The target is a cupin type-2 domain-containing protein from the PVC group.

Target sequence: MKNKFLLIGLFAATSLFSEETWVHPHDDMKQYSMHGNFQKGLATKSMGAKEFEVWRASIAVGSKTPLHVHETEEVFIVLKGKIHAVVGDQEFDCIAPATLICPANIPHQLINIGDEPTDQILVLGVDSKIHNMNGDEMKLPWRE

Starting nanobody, numbered sequentially along the chain: EVQLVESGGGLVQAGGSLRLSCVASGITSSFNSMAWYRQPPGNERDWVATIMFNLIRYADSVKGRFTVSRDNAKNTLYLQMNSLEPEDTATYYCWDFLARIWGQGTLVTVSS

All structures and binding outcomes here are computed rather than measured.

## Candidate 1

We begin with alanine in place of the binder's Met52, a CDR2 residue resting against the target's Val69 and Met133. Once alanine is introduced, the nanobody is predicted to become a far weaker binder, with no reliable pose. A methyl group is probably too small to cover this hydrophobic patch.

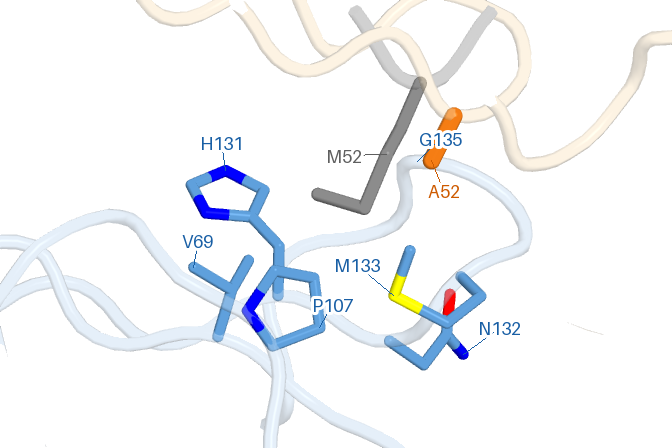
Alanine in place of Met52 near Val69 and Met133, with the old side chain gray, the new one orange and target residues blue. Each close-up shows one of several predicted models, with close polar atoms joined by dashes; the discussion ignores those that don't recur across predictions.

## Candidate 2

Next come tyrosine in place of CDR1's Ser33, which hydrogen-bonds to the target's Met133 backbone, and isoleucine in place of CDR2's Leu55, which touches His131 and Gly135. Compared with the running best, the pair produces far looser predicted binding. No convincing pose emerges; tyrosine may crowd the backbone, but either substitution could be responsible.

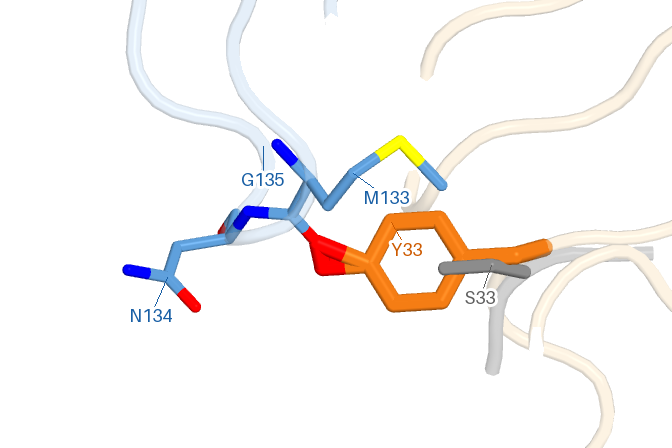
Tyrosine in place of Ser33, with target Met133, Asn134 and Gly135.

## Candidate 3

Here CDR2 takes tyrosine in place of Phe53, methionine in place of Leu55 and isoleucine in place of Arg57. Phe53 touches the target's Asn134, Leu55 meets His131 and Gly135, and Arg57 salt-bridges Glu71 and touches Asn105. Next to the running best, this variant is predicted to bind far worse. Without a trustworthy pose, contacts cannot tell us why.

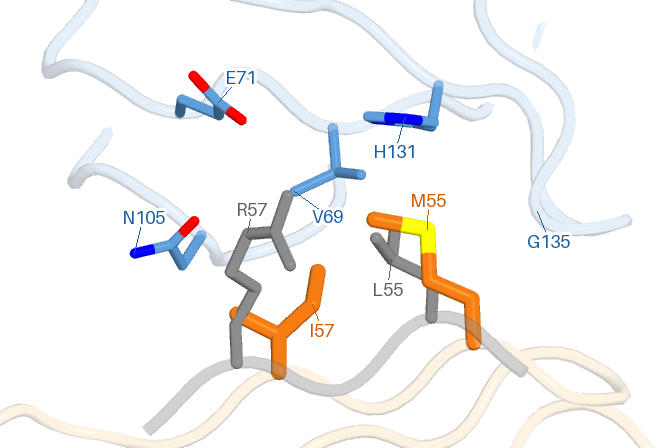
Methionine in place of Leu55 and isoleucine in place of Arg57, near target Glu71, Asn105 and His131.

## Candidate 4

Now we try aspartate in place of Arg57, Glu71's partner, and in CDR3, phenylalanine in place of Leu98 and alanine in place of Arg100. Leu98 grazes the target's Leu67; Arg100 salt-bridges Glu91 and hydrogen-bonds to the Gly88 and Asp89 backbones. When you put these in, predicted affinity falls sharply, leaving no dependable pose. Losing two positive charges and adding a negative one plausibly suits this acidic surface poorly.

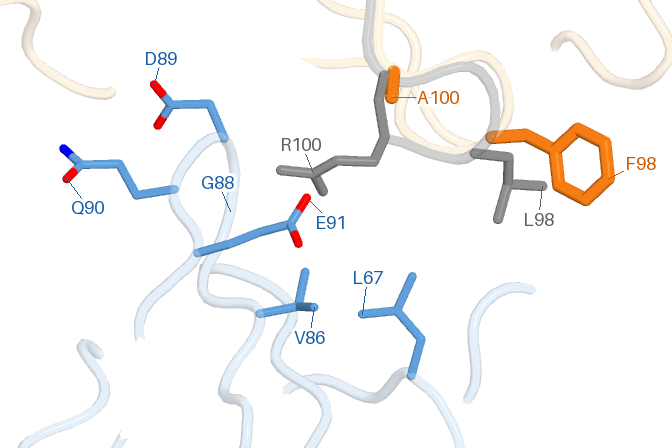
Alanine in place of Arg100 and phenylalanine in place of Leu98, laid onto the earlier pose near target Leu67, Asp89 and Glu91.

## Candidate 5

This candidate has valine in place of Leu55, serine in place of Phe97 and leucine in place of Arg100. Leu55 and Arg100 make the contacts we just saw, while CDR3's Phe97 lies against the target's Gly88, Pro107 and Met133. With these introduced, the nanobody becomes a much weaker binder in the model, which cannot place it confidently. Losing aromatic packing and a salt bridge together may explain that.

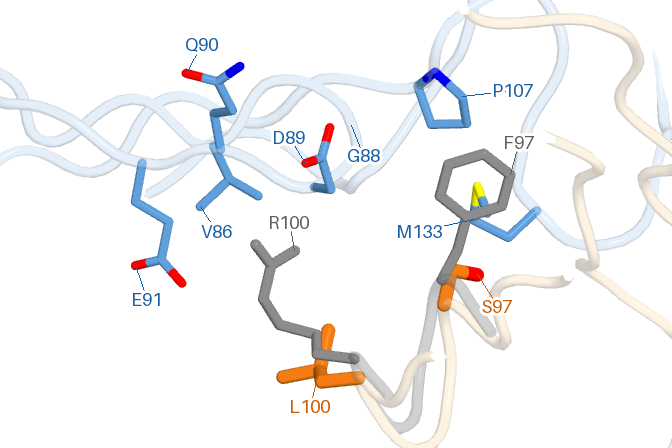
Leucine in place of Arg100 and serine in place of Phe97, laid onto the earlier pose near target Glu91, Pro107 and Met133.

## Candidate 6

Consider asparagine in place of CDR2's Tyr58, which has no lasting target contact, and aspartate in place of CDR3's Trp95, which leans on the target's Asp89. Against the running best, these produce far looser computed binding. The pose is uncertain, but repulsion between neighboring aspartates is one possible cause.

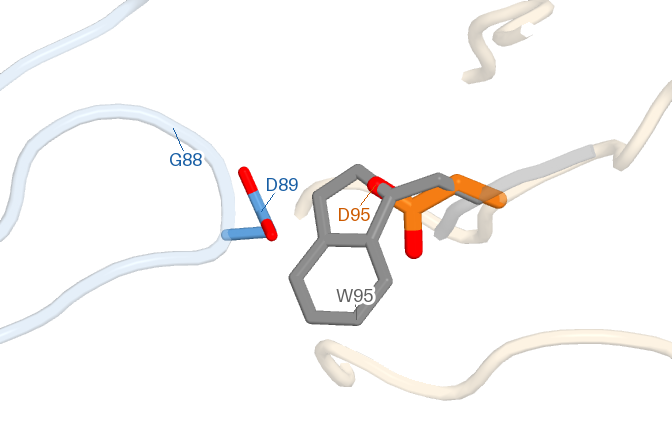
Aspartate in place of Trp95, laid onto the earlier pose beside target Gly88 and Asp89.

## Candidate 7

We turn to glycine in place of Phe53, whose ring touches the target's Asn134. Next to the running best, the variant is predicted to bind better, and we carry it forward. Gly53 only brushes Met133 and Asn134, but the binder's Asn32 gains a hydrogen bond to Asn134. Removing the ring may let that polar partner approach.

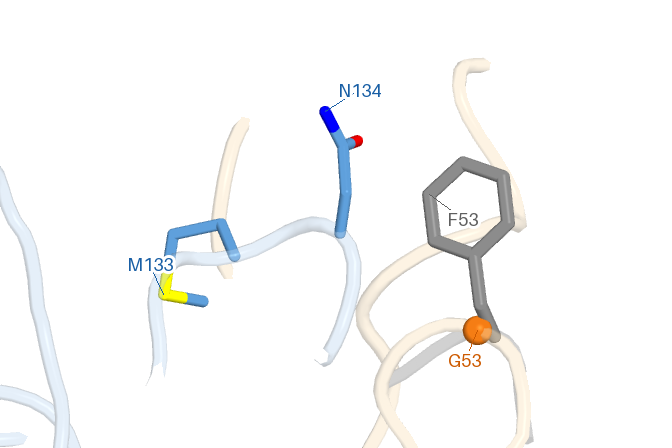
Glycine in place of Phe53, beside target Met133 and Asn134.

## Candidate 8

Now take tyrosine in place of that lightly touching Gly53, and tryptophan in place of Phe97, which meets the target's Gly88, Pro107 and Met133. When you put both in, predicted affinity roughly holds, so the running best stays. Tyr53 touches Asn134 and Trp97 keeps phenylalanine's partners, while the binder's Asn32 and Thr50 lose hydrogen bonds to Asn134 and the Asn105 backbone, respectively. Gains and losses may cancel.

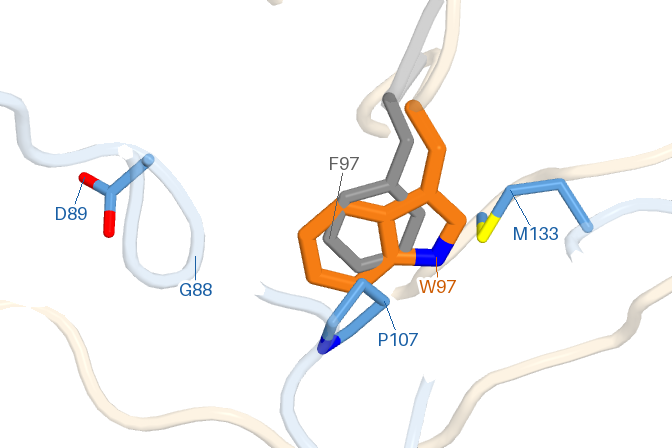
Tryptophan in place of Phe97, near target Gly88, Pro107 and Met133.

## Candidate 9

Next are isoleucine in place of Met52, over the target's Val69 and Met133, and tyrosine in place of Leu55, beside His131 and Gly135. Once they are introduced, the nanobody becomes a tighter predicted binder, and we keep both. Ile52 adds Pro107 to its partners; Tyr55 lies against Val69, Glu71 and His131 and hydrogen-bonds to Asn105. The binder's Leu98 also reaches Met133. Together, these contacts apparently outweigh the hydrogen bonds lost by its Asn32 and Ser33.

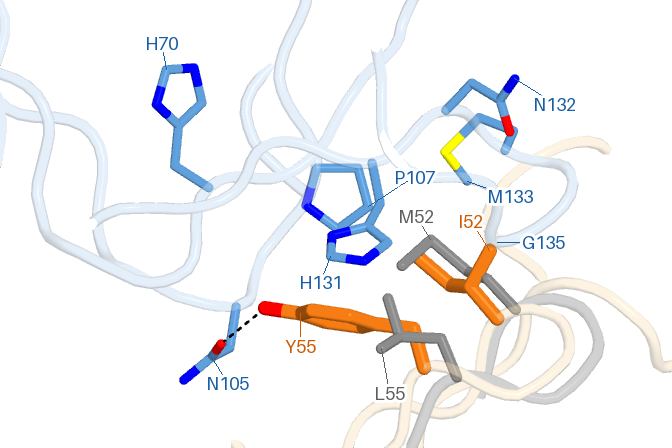
Isoleucine in place of Met52 and tyrosine in place of Leu55, near target Asn105, Pro107, His131 and Met133.

## Candidate 10

Here we have lysine in place of Ala99, a CDR3 residue without a steady target partner. Compared with the running best, it produces roughly equivalent predicted binding and is set aside. The binder's Ser33 regains its bond to the Met133 backbone, but lysine finds no lasting contact, which probably explains the indifference.

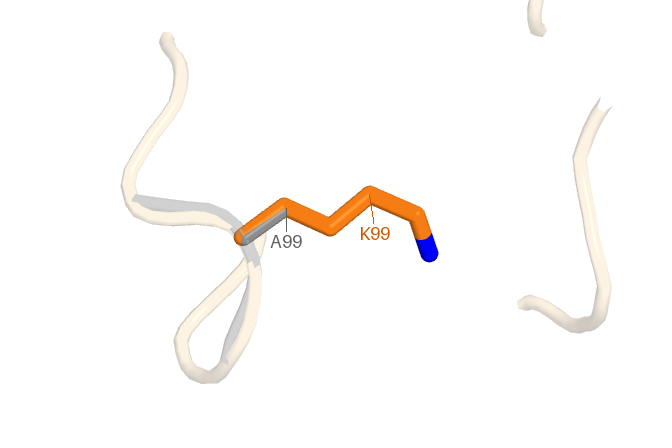
Lysine in place of Ala99, with no target residue close enough to draw.

## Candidate 11

This candidate combines valine in place of CDR1's Phe31, glycine in place of Arg57 and lysine in place of Ala99. Only Arg57 has steady target partners, Glu71 and Asn105. Next to the running best, the variant is predicted to bind better, so all three go forward.

Gly57 gives up the salt bridge and just skims Asn105, while Val31 and Lys99 make no steady contact. The binder's Ser33 recovers its backbone bond, and framework Tyr37 now touches and hydrogen-bonds to Asp89. Since lysine alone changed little, the other substitutions may help the binder settle differently.

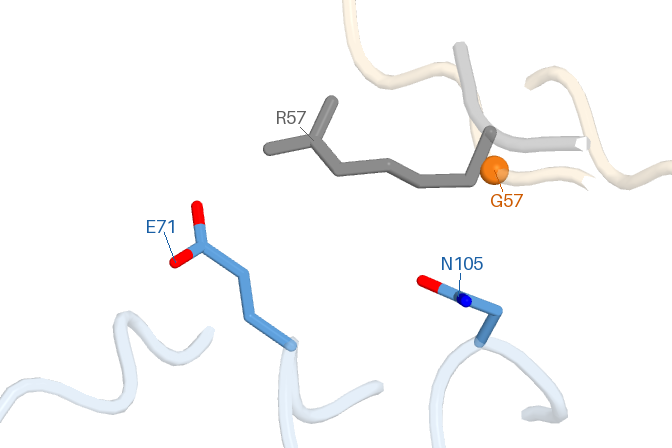
Glycine in place of Arg57, with target Glu71 and Asn105.

## Candidate 12

We follow with leucine in place of Gly57, which skims the target's Asn105. When you put it in, predicted affinity falls steeply. Leu57 presses on Asn105, and despite some new contacts elsewhere, the binder's Tyr37 loses its bond to Asp89, Ile52 leaves Pro107, and Tyr55 loses a bond to the His70 backbone. A branched hydrophobic group here seems to shift the fit.

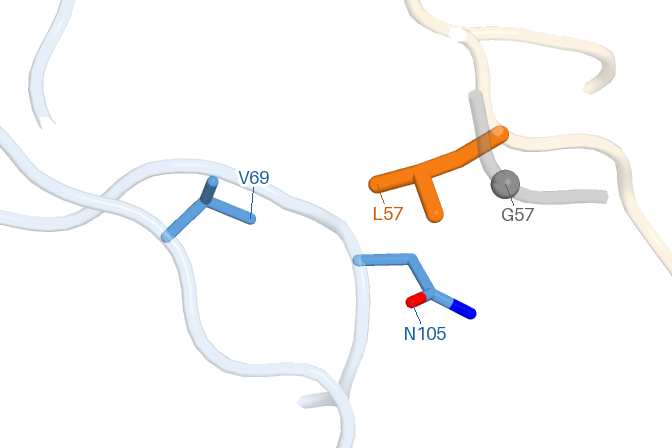
Leucine in place of Gly57, near target Val69 and Asn105.

## Candidate 13

Now come leucine in place of Ser33, leucine in place of Phe97 and asparagine in place of Arg100. The originals engage the target's Met133 backbone, the patch around Pro107, and Gly88, Asp89 and Glu91, respectively. Once these are introduced, the nanobody becomes a far weaker predicted binder. Leu33 touches Met133 without hydrogen bonding, Leu97 retains only Pro107, and Asn100 merely touches Asp89. Any of these losses could contribute.

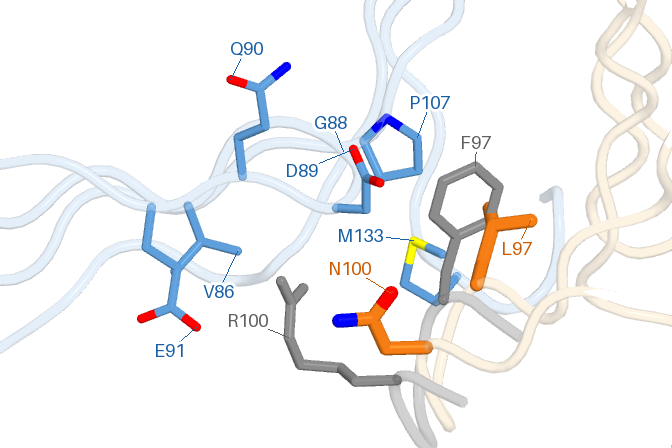
Asparagine in place of Arg100 and leucine in place of Phe97, near target Asp89, Glu91 and Pro107.

## Candidate 14

Take isoleucine in place of CDR2's Thr50, which hydrogen-bonds to the target's Asn105 backbone, and tyrosine in place of Trp95, beside Asp89. Compared with the running best, they produce far looser modelled binding. Both keep their neighbors, but isoleucine cannot supply threonine's bond, and the binder's Ile52 and Tyr55 lose contacts. The missing hydroxyl or the smaller ring could be responsible.

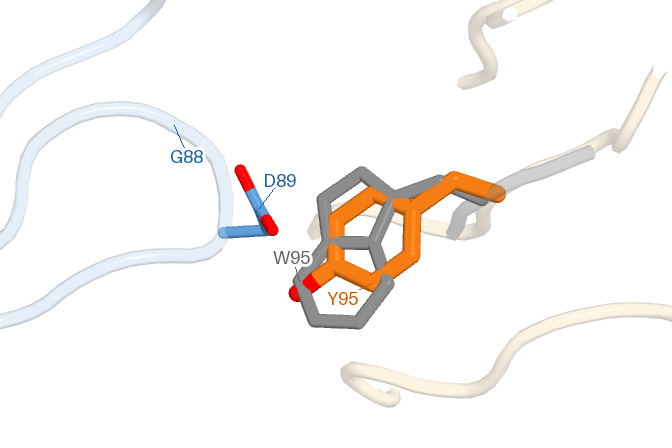
Tyrosine in place of Trp95, beside target Gly88 and Asp89.

## Candidate 15

Here the only substitution is serine in place of Trp95, which rests on the target's Asp89. Next to the running best, this variant is predicted to bind far worse. Ser95 makes no steady contact, and the binder's Tyr37 loses Asp89 too. The large ring probably supports this whole corner of the interface.

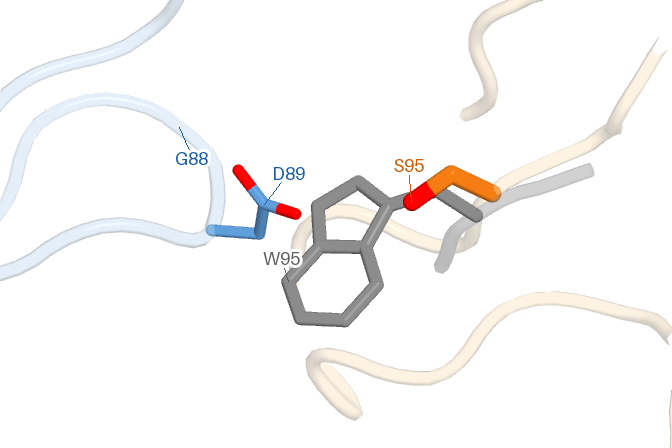
Serine in place of Trp95, near target Gly88 and Asp89.

## Candidate 16

We try histidine in place of Tyr55, isoleucine in place of Leu98 and tyrosine in place of Arg100. Tyr55 spans the target's Val69, His70, Glu71, Asn105 and His131; Leu98 touches Met133; Arg100 holds Gly88, Asp89 and Glu91. When you put these in, predicted affinity falls markedly. Ile98 keeps Met133, but His55 loses His70 and Glu71, and Tyr100 retains only Asp89. The shorter ring and missing charge are both plausible causes.

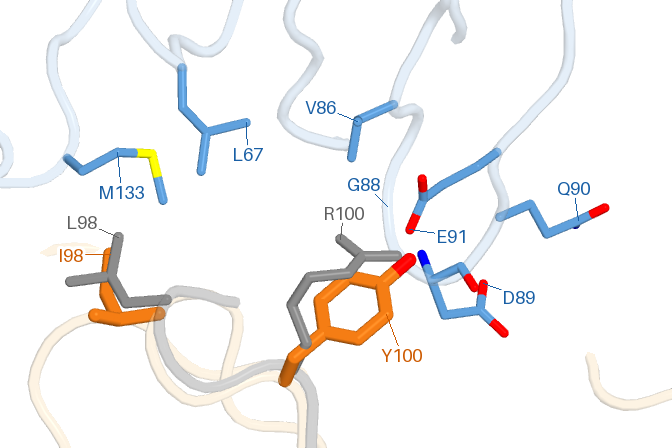
Tyrosine in place of Arg100 and isoleucine in place of Leu98, near target Asp89, Glu91 and Met133.

## What this target wants

The overall best is candidate 11, carrying Val31, Ile52, Gly53, Tyr55, Gly57 and Lys99. It is predicted to bind far better than the starting nanobody, with a confidently modelled interface.

Final sequence: EVQLVESGGGLVQAGGSLRLSCVASGITSSVNSMAWYRQPPGNERDWVATIIGNYIGYADSVKGRFTVSRDNAKNTLYLQMNSLEPEDTATYYCWDFLKRIWGQGTLVTVSS

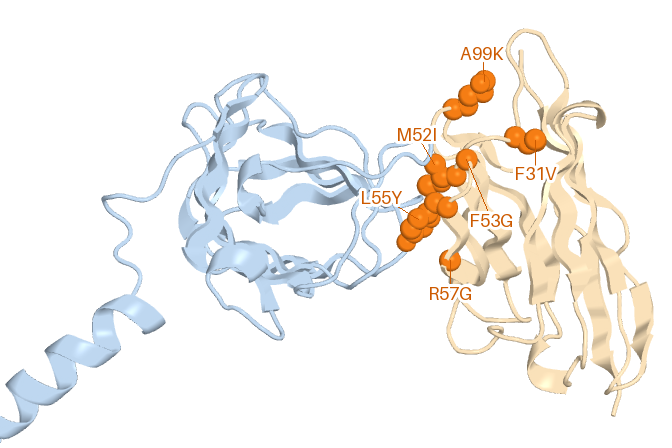
The final complex, with the target pale blue, the binder pale orange and side chains differing from the start as orange spheres.

The predictions favor hydrophobic coverage of the target's Val69, Pro107 and Met133, shared among the binder's Ile52, Leu98 and an aromatic residue at 97. They favor tyrosine at 55, offering both a ring and hydrogen bonds, and polar Asn32, Ser33 and Thr50 to meet the Met133 and Asn105 backbones, with framework Trp47 against Asn105 and Ile106. Around the target's Asp89, they favor Tyr37, Trp95 and Trp102, with positively charged Arg100 reaching Glu91. Glycine suits binder positions 53 and 57.

They argue against alanine at 52, leucine at 57 and serine at 95. Replacing Ser33, Thr50 or Arg100 also looks unfavorable, though those positions changed only alongside others.